# Reading a Nanobody Interface on a DUF3077 Domain

One tyrosine on a helix of this target offers a binder two things at once: an aromatic face to lie against and a hydroxyl group that can hydrogen-bond. The target is a DUF3077 domain-containing protein from an unclassified Candidatus Accumulibacter, and the sequence shown may be one domain of it. The binder is a nanobody. Both chains are numbered sequentially from their first residue, not by an antibody scheme.

Target sequence: MTTTATSFNYPSAAAPVYSIAEGASLGDLSDMLSARLAHLDAILAMTHGEAGEAFRTFRSDTQDTYLWGCRQLATECRELFEQVAARASHGTK

Starting nanobody: QVQLVESGGGLVQAGGSLRLSCAASGFTFSIYNGAWYRQAPGKEREWVAAIFEIIGATKYADSVKGRFTISRDNAKNTVYLQMNSLKPEDTAVYYCYVASLGSYWGQGTQVTVSA

Predicted starting complex, target first:
Amino acid sequence: MTTTATSFNYPSAAAPVYSIAEGASLGDLSDMLSARLAHLDAILAMTHGEAGEAFRTFRSDTQDTYLWGCRQLATECRELFEQVAARASHGTK
Amino acid sequence: QVQLVESGGGLVQAGGSLRLSCAASGFTFSIYNGAWYRQAPGKEREWVAAIFEIIGATKYADSVKGRFTISRDNAKNTVYLQMNSLKPEDTAVYYCYVASLGSYWGQGTQVTVSA
């Protein structure tokens, strides 16, 4: 079996807290990936450039926690993409 | 198409108040952050206030702290800037900035504060 069940962990977790449902359709996975990318784009837009001037005035721990959340969302996008790709190549009929 | 409609600018005497509004439409998702910038003649555009909805935080430039308040009405997709105790140096074109799927700038609204 080349397809592994995808799990999403908080960085310190020894075991997964939640995972992508085994029965999720390719369409559902693709829709979720699209939504997560849109969310990530929106929250990152005010962290850099001219639009990021306000963000840079937060304490460093607030900036770090905010960006850590962004990184987790990006990881989720990558896992969703891997599932979409796996189902597309595996589910040929 | 995303559109931003700014309103509430105008002429006001020093010490007065104005409330700017920036209504956003055409977003596929309703989650976004917002900010206000201003540009006085012959000067570069500067940040004034920002709201980070995801973490429930607001931030202000030092020159406006305690006088200006940024807020958002989630049901109306509108960002506000309440400006109190206005000074002549607050005279500028005020621009709304909204981050959602993409980054969008308003066309600007003039605020003029007379002595």

That tyrosine is the target's Y66. In the starting model, the binder's N33 hydrogen-bonds to it, while F52 and I55 rest against it. Nearby, the target's M46, A54, F55 and F58 form a greasy patch. At another edge, the binder's R45 makes a salt bridge with the target's E50, which Y37 and W105 also contact. CDR3 contributes Y97, against M46 and A51, and L101, against A38.

Nothing here has been tested at the bench: the structures are computed, and so is every verdict on an edit. Each candidate is compared with the parent, the best design so far.

## 1. G34A, I54V and L101F

Q: Three edits arrive together. In CDR1, G34 only grazes the target's M46; in CDR2, I54 sits on I43; in CDR3, L101 sits on A38. What happens when they become A34, V54 and F101?

A: The trio is predicted to be beneficial, and this candidate becomes the parent. V54 keeps I43 and adds Y66, F101 stays on A38, and A34 still only grazes M46. The extra Y66 contact may help, but the edits are not separated, so none earns the credit alone.

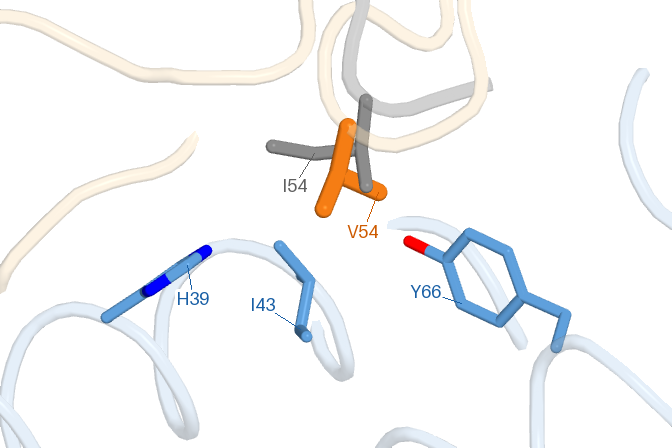
Close-up of I54V, with the old side chain in gray, the new one in orange and the target's H39, I43 and Y66 in blue. Throughout, dashed lines are the polar contacts of just the one model drawn; the discussion ignores those that don't recur across predictions.

## 2. N33A

Q: N33 in CDR1 touches the target's M46 and hydrogen-bonds to Y66. What does a plain methyl side chain do in its place?

A: Predicted binding is far weaker, so the parent stays. The model no longer settles on a reliable placement, which leaves no new contacts to read. The likely reason is polarity: alanine's side chain cannot hydrogen-bond to Y66.

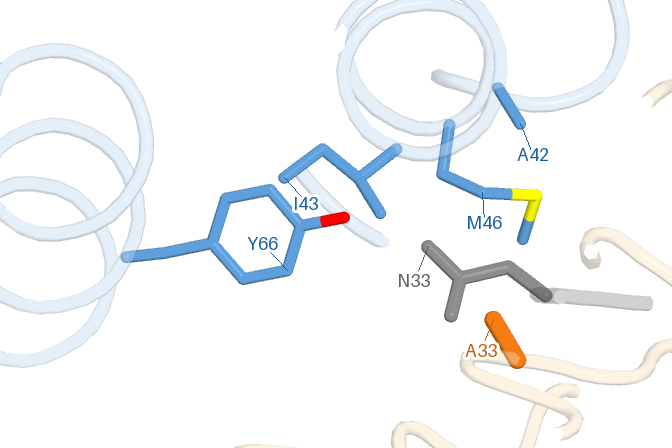
Close-up of N33A, with the target's A42, I43, M46 and Y66.

## 3. F29P

Q: F29 in CDR1 leans on the target's A35 and A38 in the starting model, but has no steady contact in the current parent. Does replacing it with proline matter?

A: The edit is predicted to be neutral, and the parent is kept. P29 has no steady contact with the target either. With little contact to lose, a small effect is unsurprising.

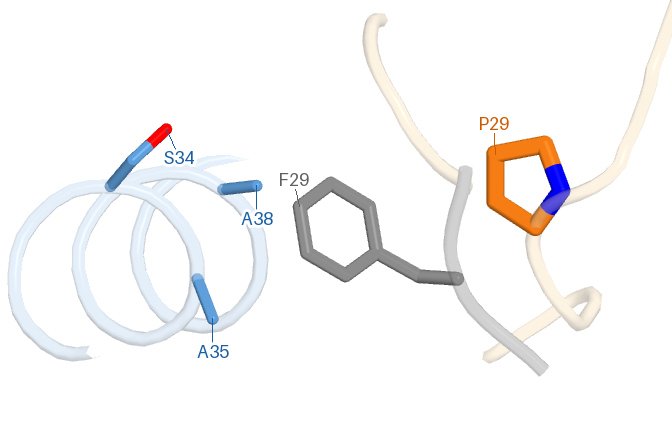
Close-up of F29P, with the target's S34, A35 and A38.

## 4. F29I, A35L and S100V

Q: The binder's F29 still lacks a steady contact, its A35 lightly meets the target's M46, and its S100 lightly meets A38 and A42. How does the parent take all three edits, to I29, L35 and V100?

A: The combination is strongly disfavored by the calculation and is not carried forward. No trustworthy pose remains, so the new contacts are unknown. Added bulk at positions 35 and 100 may be hard to fit, but this candidate cannot show which edit does the damage.

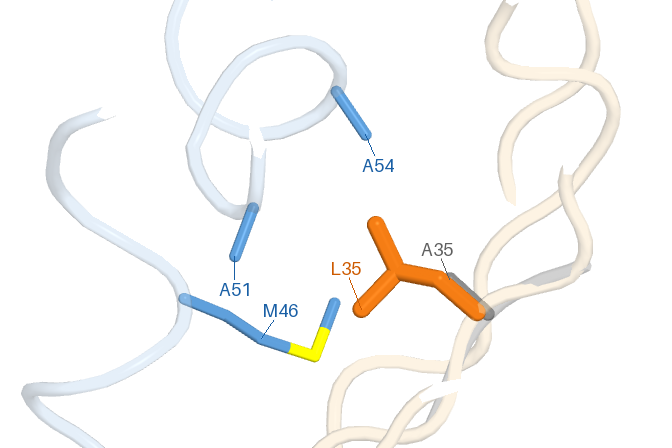
Close-up of A35L laid onto the earlier design's pose, with the target's M46, A51 and A54.

## 5. A99K

Q: A99 in CDR3 rests on the target's M46. What if this small residue becomes a long, positively charged lysine?

A: Predicted affinity decreases sharply, and the parent is unchanged. The model loses confidence in where the binder sits. Lysine is both larger and charged, and either property could be a poor match for a close contact with M46.

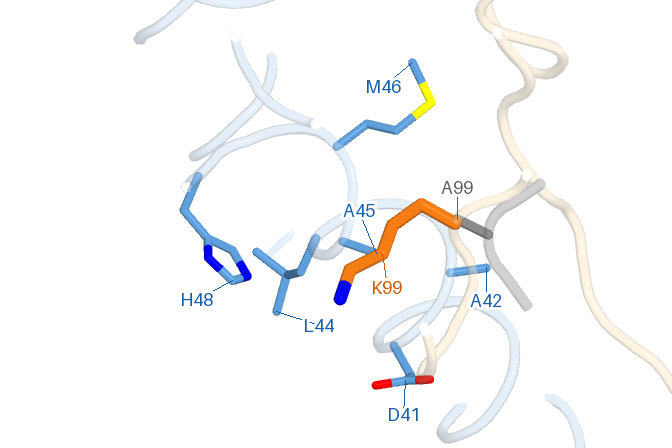
Close-up of A99K laid onto the earlier design's pose, with the target's D41, A42, L44, A45, M46 and H48.

## 6. Y97V and A99D

Q: Two CDR3 residues change together. Y97 lies against the target's M46 and A51, and A99 against M46. What do V97 and D99 do?

A: The pair is predicted to be highly deleterious, so the parent holds. Again there is no dependable interface to inspect. Valine gives up tyrosine's broad aromatic surface and aspartate brings a charge to a greasy spot; either could contribute, and the two are not separated.

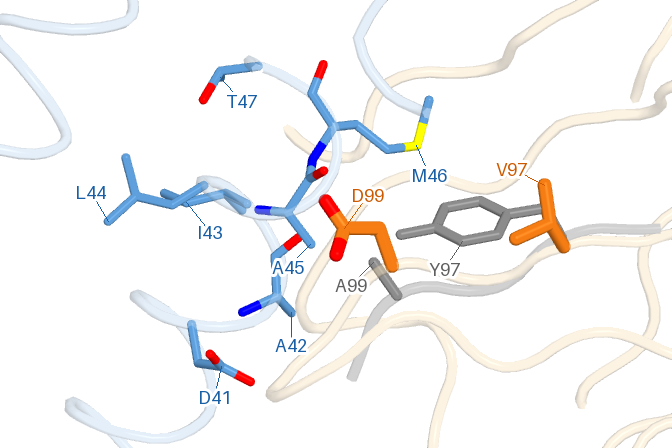
Close-up of A99D and Y97V laid onto the earlier design's pose, with the target's D41, A42, I43, L44, A45, M46 and T47.

## 7. N33I and S100V

Q: N33 touches the target's M46 and hydrogen-bonds to Y66, while S100 makes light contact with A38 and A42. Can the greasier I33 and V100 serve instead?

A: Predicted binding is much weaker, and the design before it remains the parent. No confident placement survives. Isoleucine cannot replace asparagine's hydrogen bond, a plausible cause, though V100 may share the blame.

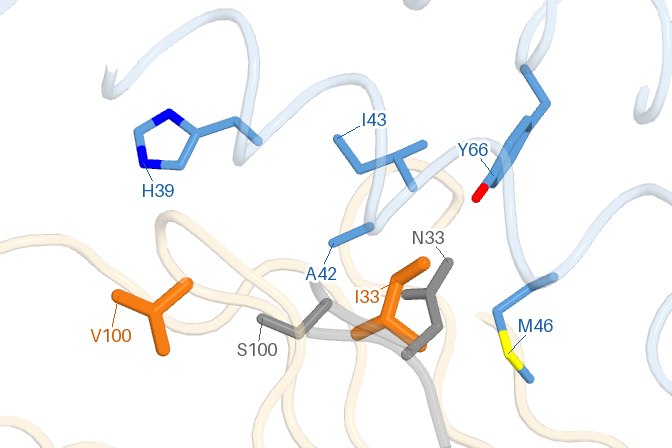
Close-up of N33I and S100V, with the target's H39, A42, I43, M46 and Y66.

## 8. N33L

Q: Now position 33 changes alone, from N33, with its M46 contact and Y66 hydrogen bond, to leucine, which is close to asparagine in size. Does similar size suffice?

A: The calculation disfavors this edit by a wide margin, and the parent stays. The pose is not reliable enough to list contacts. Since leucine is similar in size but nonpolar, the lost hydrogen bond to Y66 is the likelier explanation.

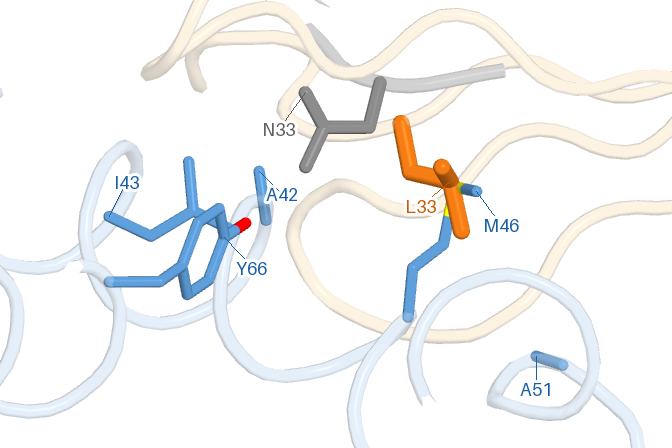
Close-up of N33L laid onto the earlier design's pose, with the target's A42, I43, M46, A51 and Y66.

## 9. S30P

Q: S30 in CDR1 has no steady contact with the target. Can changing it to proline alter the interface at all?

A: Predicted affinity increases, and the candidate becomes the new parent. P30 itself still meets nothing steadily. Elsewhere, F29 gains the target's S34 and F101 gains D41, while K59 no longer rests on T57. These shifts accompany the gain, but the contacts do not show how P30 would cause them.

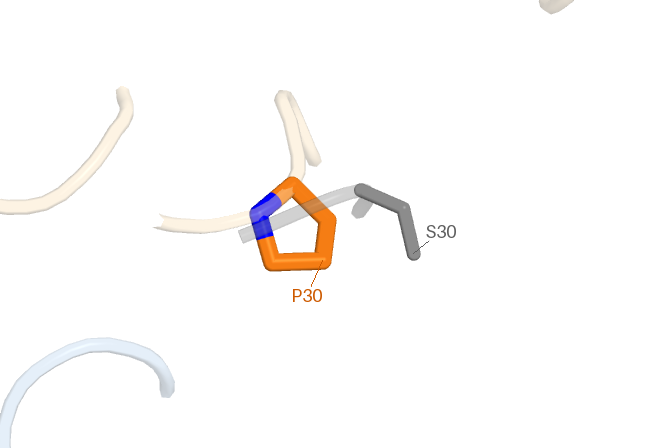
Close-up of S30P, where no target residue is close enough to be drawn.

## 10. V54Q and K59W

Q: In CDR2, V54 meets the target's I43 and Y66. K59's side chain hydrogen-bonds to the backbone of T57 and also rests on F58. What follows from Q54 and W59?

A: Together these edits are predicted to be severely harmful, and the parent remains in place. The modelled interface is no longer dependable. Glutamine puts a polar group where valine made greasy contacts, and tryptophan lacks lysine's charge; which matters more is unresolved.

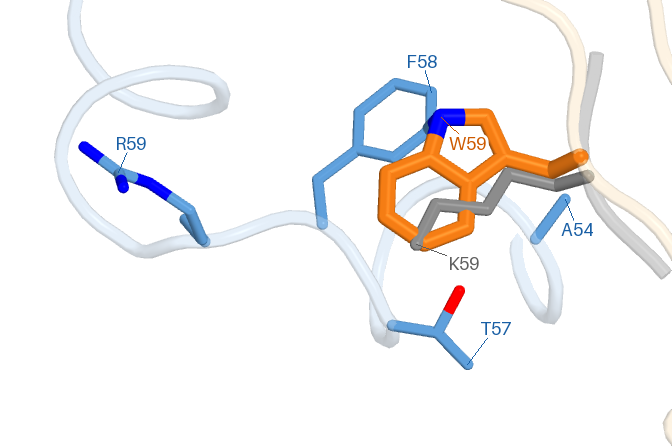
Close-up of K59W, with the target's A54, T57, F58 and R59.

## 11. F29M, I55L and K59F

Q: F29 now sits on the target's S34, A35 and A38. I55 touches F58 and Y66, and K59 keeps its hydrogen bond to the T57 backbone and its contact with F58. How do M29, I55's replacement L55, and F59 compare?

A: Predicted binding is far weaker for the trio, so nothing is carried forward. No new contacts can be read with confidence. Phenylalanine cannot form lysine's hydrogen bond to T57, one possible reason, but the other two edits are not ruled out.

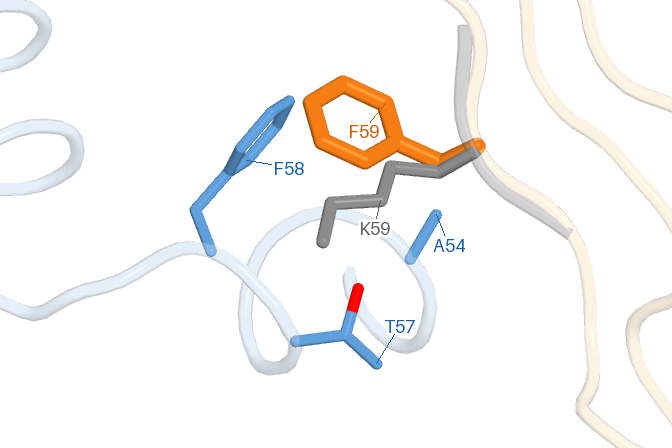
Close-up of K59F laid onto the earlier design's pose, with the target's A54, T57 and F58.

## 12. Y32P

Q: Y32 in CDR1 lies against the target's H39, A42 and I43. What if the large aromatic side chain gives way to compact proline?

A: This edit is favored by the calculation, and the candidate takes over as the parent. P32 meets the same three residues, suggesting that an aromatic ring is not required there. In CDR3, F101 gains L37 and a backbone hydrogen bond to D41, while G102 loses its own backbone bond to D41 and A99 loses its firmer contact with A42.

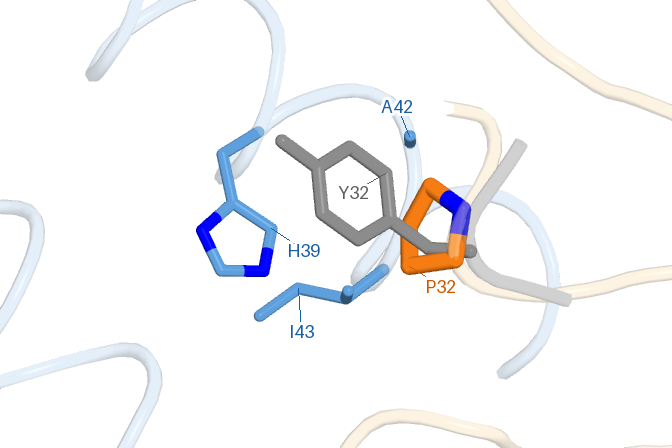
Close-up of Y32P, with the target's H39, A42 and I43.

## 13. F29G, P32L and F101L

Q: F29 covers the target's S34, A35 and A38; P32 covers H39, A42 and I43; F101 covers L37, A38 and D41, with a backbone hydrogen bond to D41. What remains with G29, L32 and L101?

A: The combination is predicted to be deleterious, plainly though not drastically, and the parent is retained. G29 has no steady contact, L32 keeps H39 and I43, and L101 keeps only A38, while A99 regains A42. Smaller side chains at 29 and 101 probably cover less of the target, but the three effects are not isolated.

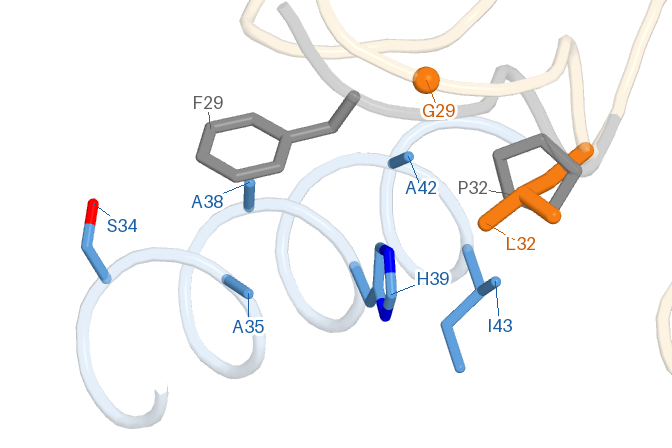
Close-up of P32L and F29G, with the target's S34, A35, A38, H39, A42 and I43.

## 14. I31P and A99G

Q: I31 in CDR1 has no steady contact, and A99 in CDR3 only lightly meets the target's A42 and A45. What do P31 and G99 change?

A: The pair is predicted to be helpful, and it becomes the parent. P31 now brushes A42, and G99 keeps its light contacts with A42 and A45. Yet P32 lets go of H39 and A42, keeping I43, so the listed contacts do not explain the gain.

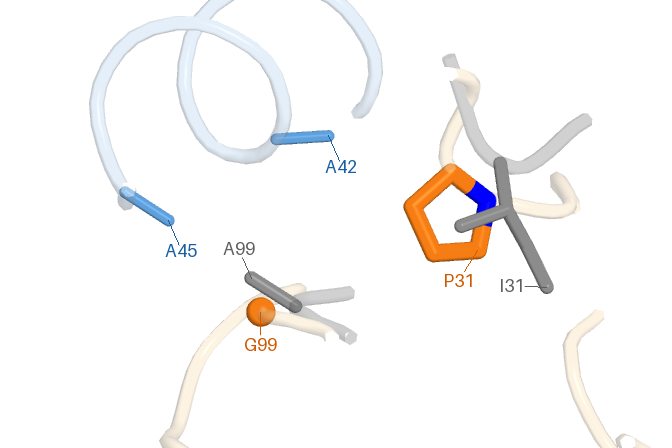
Close-up of A99G and I31P, with the target's A42 and A45.

## 15. P32W and F52L

Q: P32 sits on the target's I43. F52 in CDR2 reaches M46, A54, F55, F58 and Y66. How do W32 and L52 fare together?

A: Predicted affinity falls steeply, and the parent is untouched. The model offers no dependable pose. Leucine lacks the aromatic ring that F52 presents to this patch, which may matter, but the much bulkier W32 could equally be at fault.

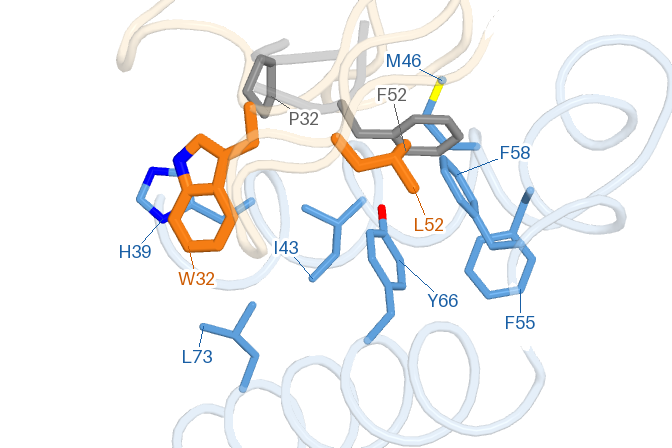
Close-up of F52L and P32W, with the target's H39, I43, M46, F55, F58, Y66 and L73.

## 16. P32D, F52H and F101Y

Q: P32 still sits on the target's I43 and F52 on M46, A54, F55, F58 and Y66. F101 touches L37, A38 and D41, with its backbone hydrogen bond to D41. What do D32, H52 and Y101 do?

A: The trio is strongly disfavored by the calculation, leaving the parent as it was. The binder's placement becomes uncertain. Aspartate and histidine are more polar than the residues they replace and may suit these greasy contacts poorly, though the contribution of each edit is unknown.

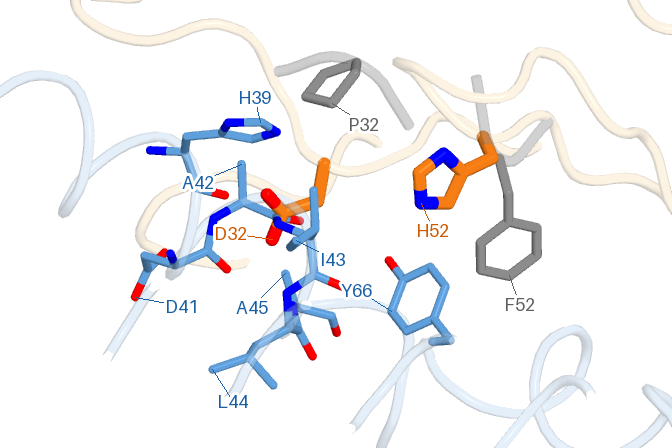
Close-up of F52H and P32D laid onto the earlier design's pose, with the target's H39, D41, A42, I43, L44, A45 and Y66.

## 17. G99I

Q: G99 lightly meets the target's A42 and A45. Does a larger, greasy isoleucine gain more?

A: The edit is predicted to be very harmful, and the parent stands. No reliable contacts remain to compare. Isoleucine carries no charge, so its bulk is the likelier problem.

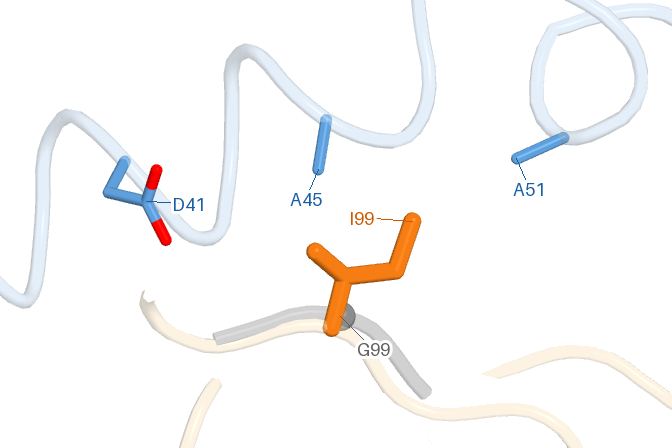
Close-up of G99I, with the target's D41, A45 and A51.

## The best design and what the target wants

The best design is the candidate from trial 14. It carries G34A, I54V, L101F, S30P, Y32P, I31P and A99G, and its predicted binding is far stronger than that of the starting nanobody.

Final nanobody: QVQLVESGGGLVQAGGSLRLSCAASGFTFPPPNAAWYRQAPGKEREWVAAIFEVIGATKYADSVKGRFTISRDNAKNTVYLQMNSLKPEDTAVYYCYVGSFGSYWGQGTQVTVSA

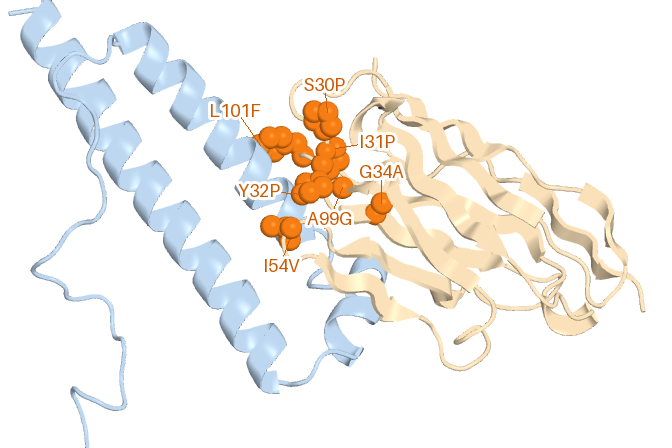
The whole final complex, with the target in pale blue, the binder in pale orange and the side chains that differ from the start as orange spheres.

The predictions favor a polar anchor beside a greasy surface. The clearest requirement is N33, which hydrogen-bonds to the target's Y66: alanine and leucine each fail there alone, and isoleucine fails alongside another edit. Position 99 favors something very small. Lysine and isoleucine fail there alone, while glycine appears in a better design, though together with I31P.

Other lessons are less certain. F52 covers the patch formed by M46, A54, F55, F58 and Y66, and both groups of edits that replace it fail, so keeping a large aromatic there is sensible. Keeping Y97 against M46 and A51 is similarly prudent. V54 and I55 supply compact greasy contacts, and K59 supplies a hydrogen bond to the T57 backbone; groups that change them also fail. F101 suits the area around L37, A38 and D41, but its own share of the gain is not isolated.

In CDR1, proline at 30 and at 32 is favored by single edits, while proline at 31 is supported only in a pair. Leucine, tryptophan and aspartate at 32 appear only in losing combinations. F29 touches S34, A35 and A38 in the final model, yet its change to proline was neutral in an earlier parent, so its importance remains open.

Finally, R45, Y37 and W105 meet E50, and W47 meets E53, A54 and T57. None was edited, so their value is inferred from contacts alone. The predictions favor keeping N33, keeping position 99 small, and avoiding polar or charged replacements in the greasy contacts until each is tested alone.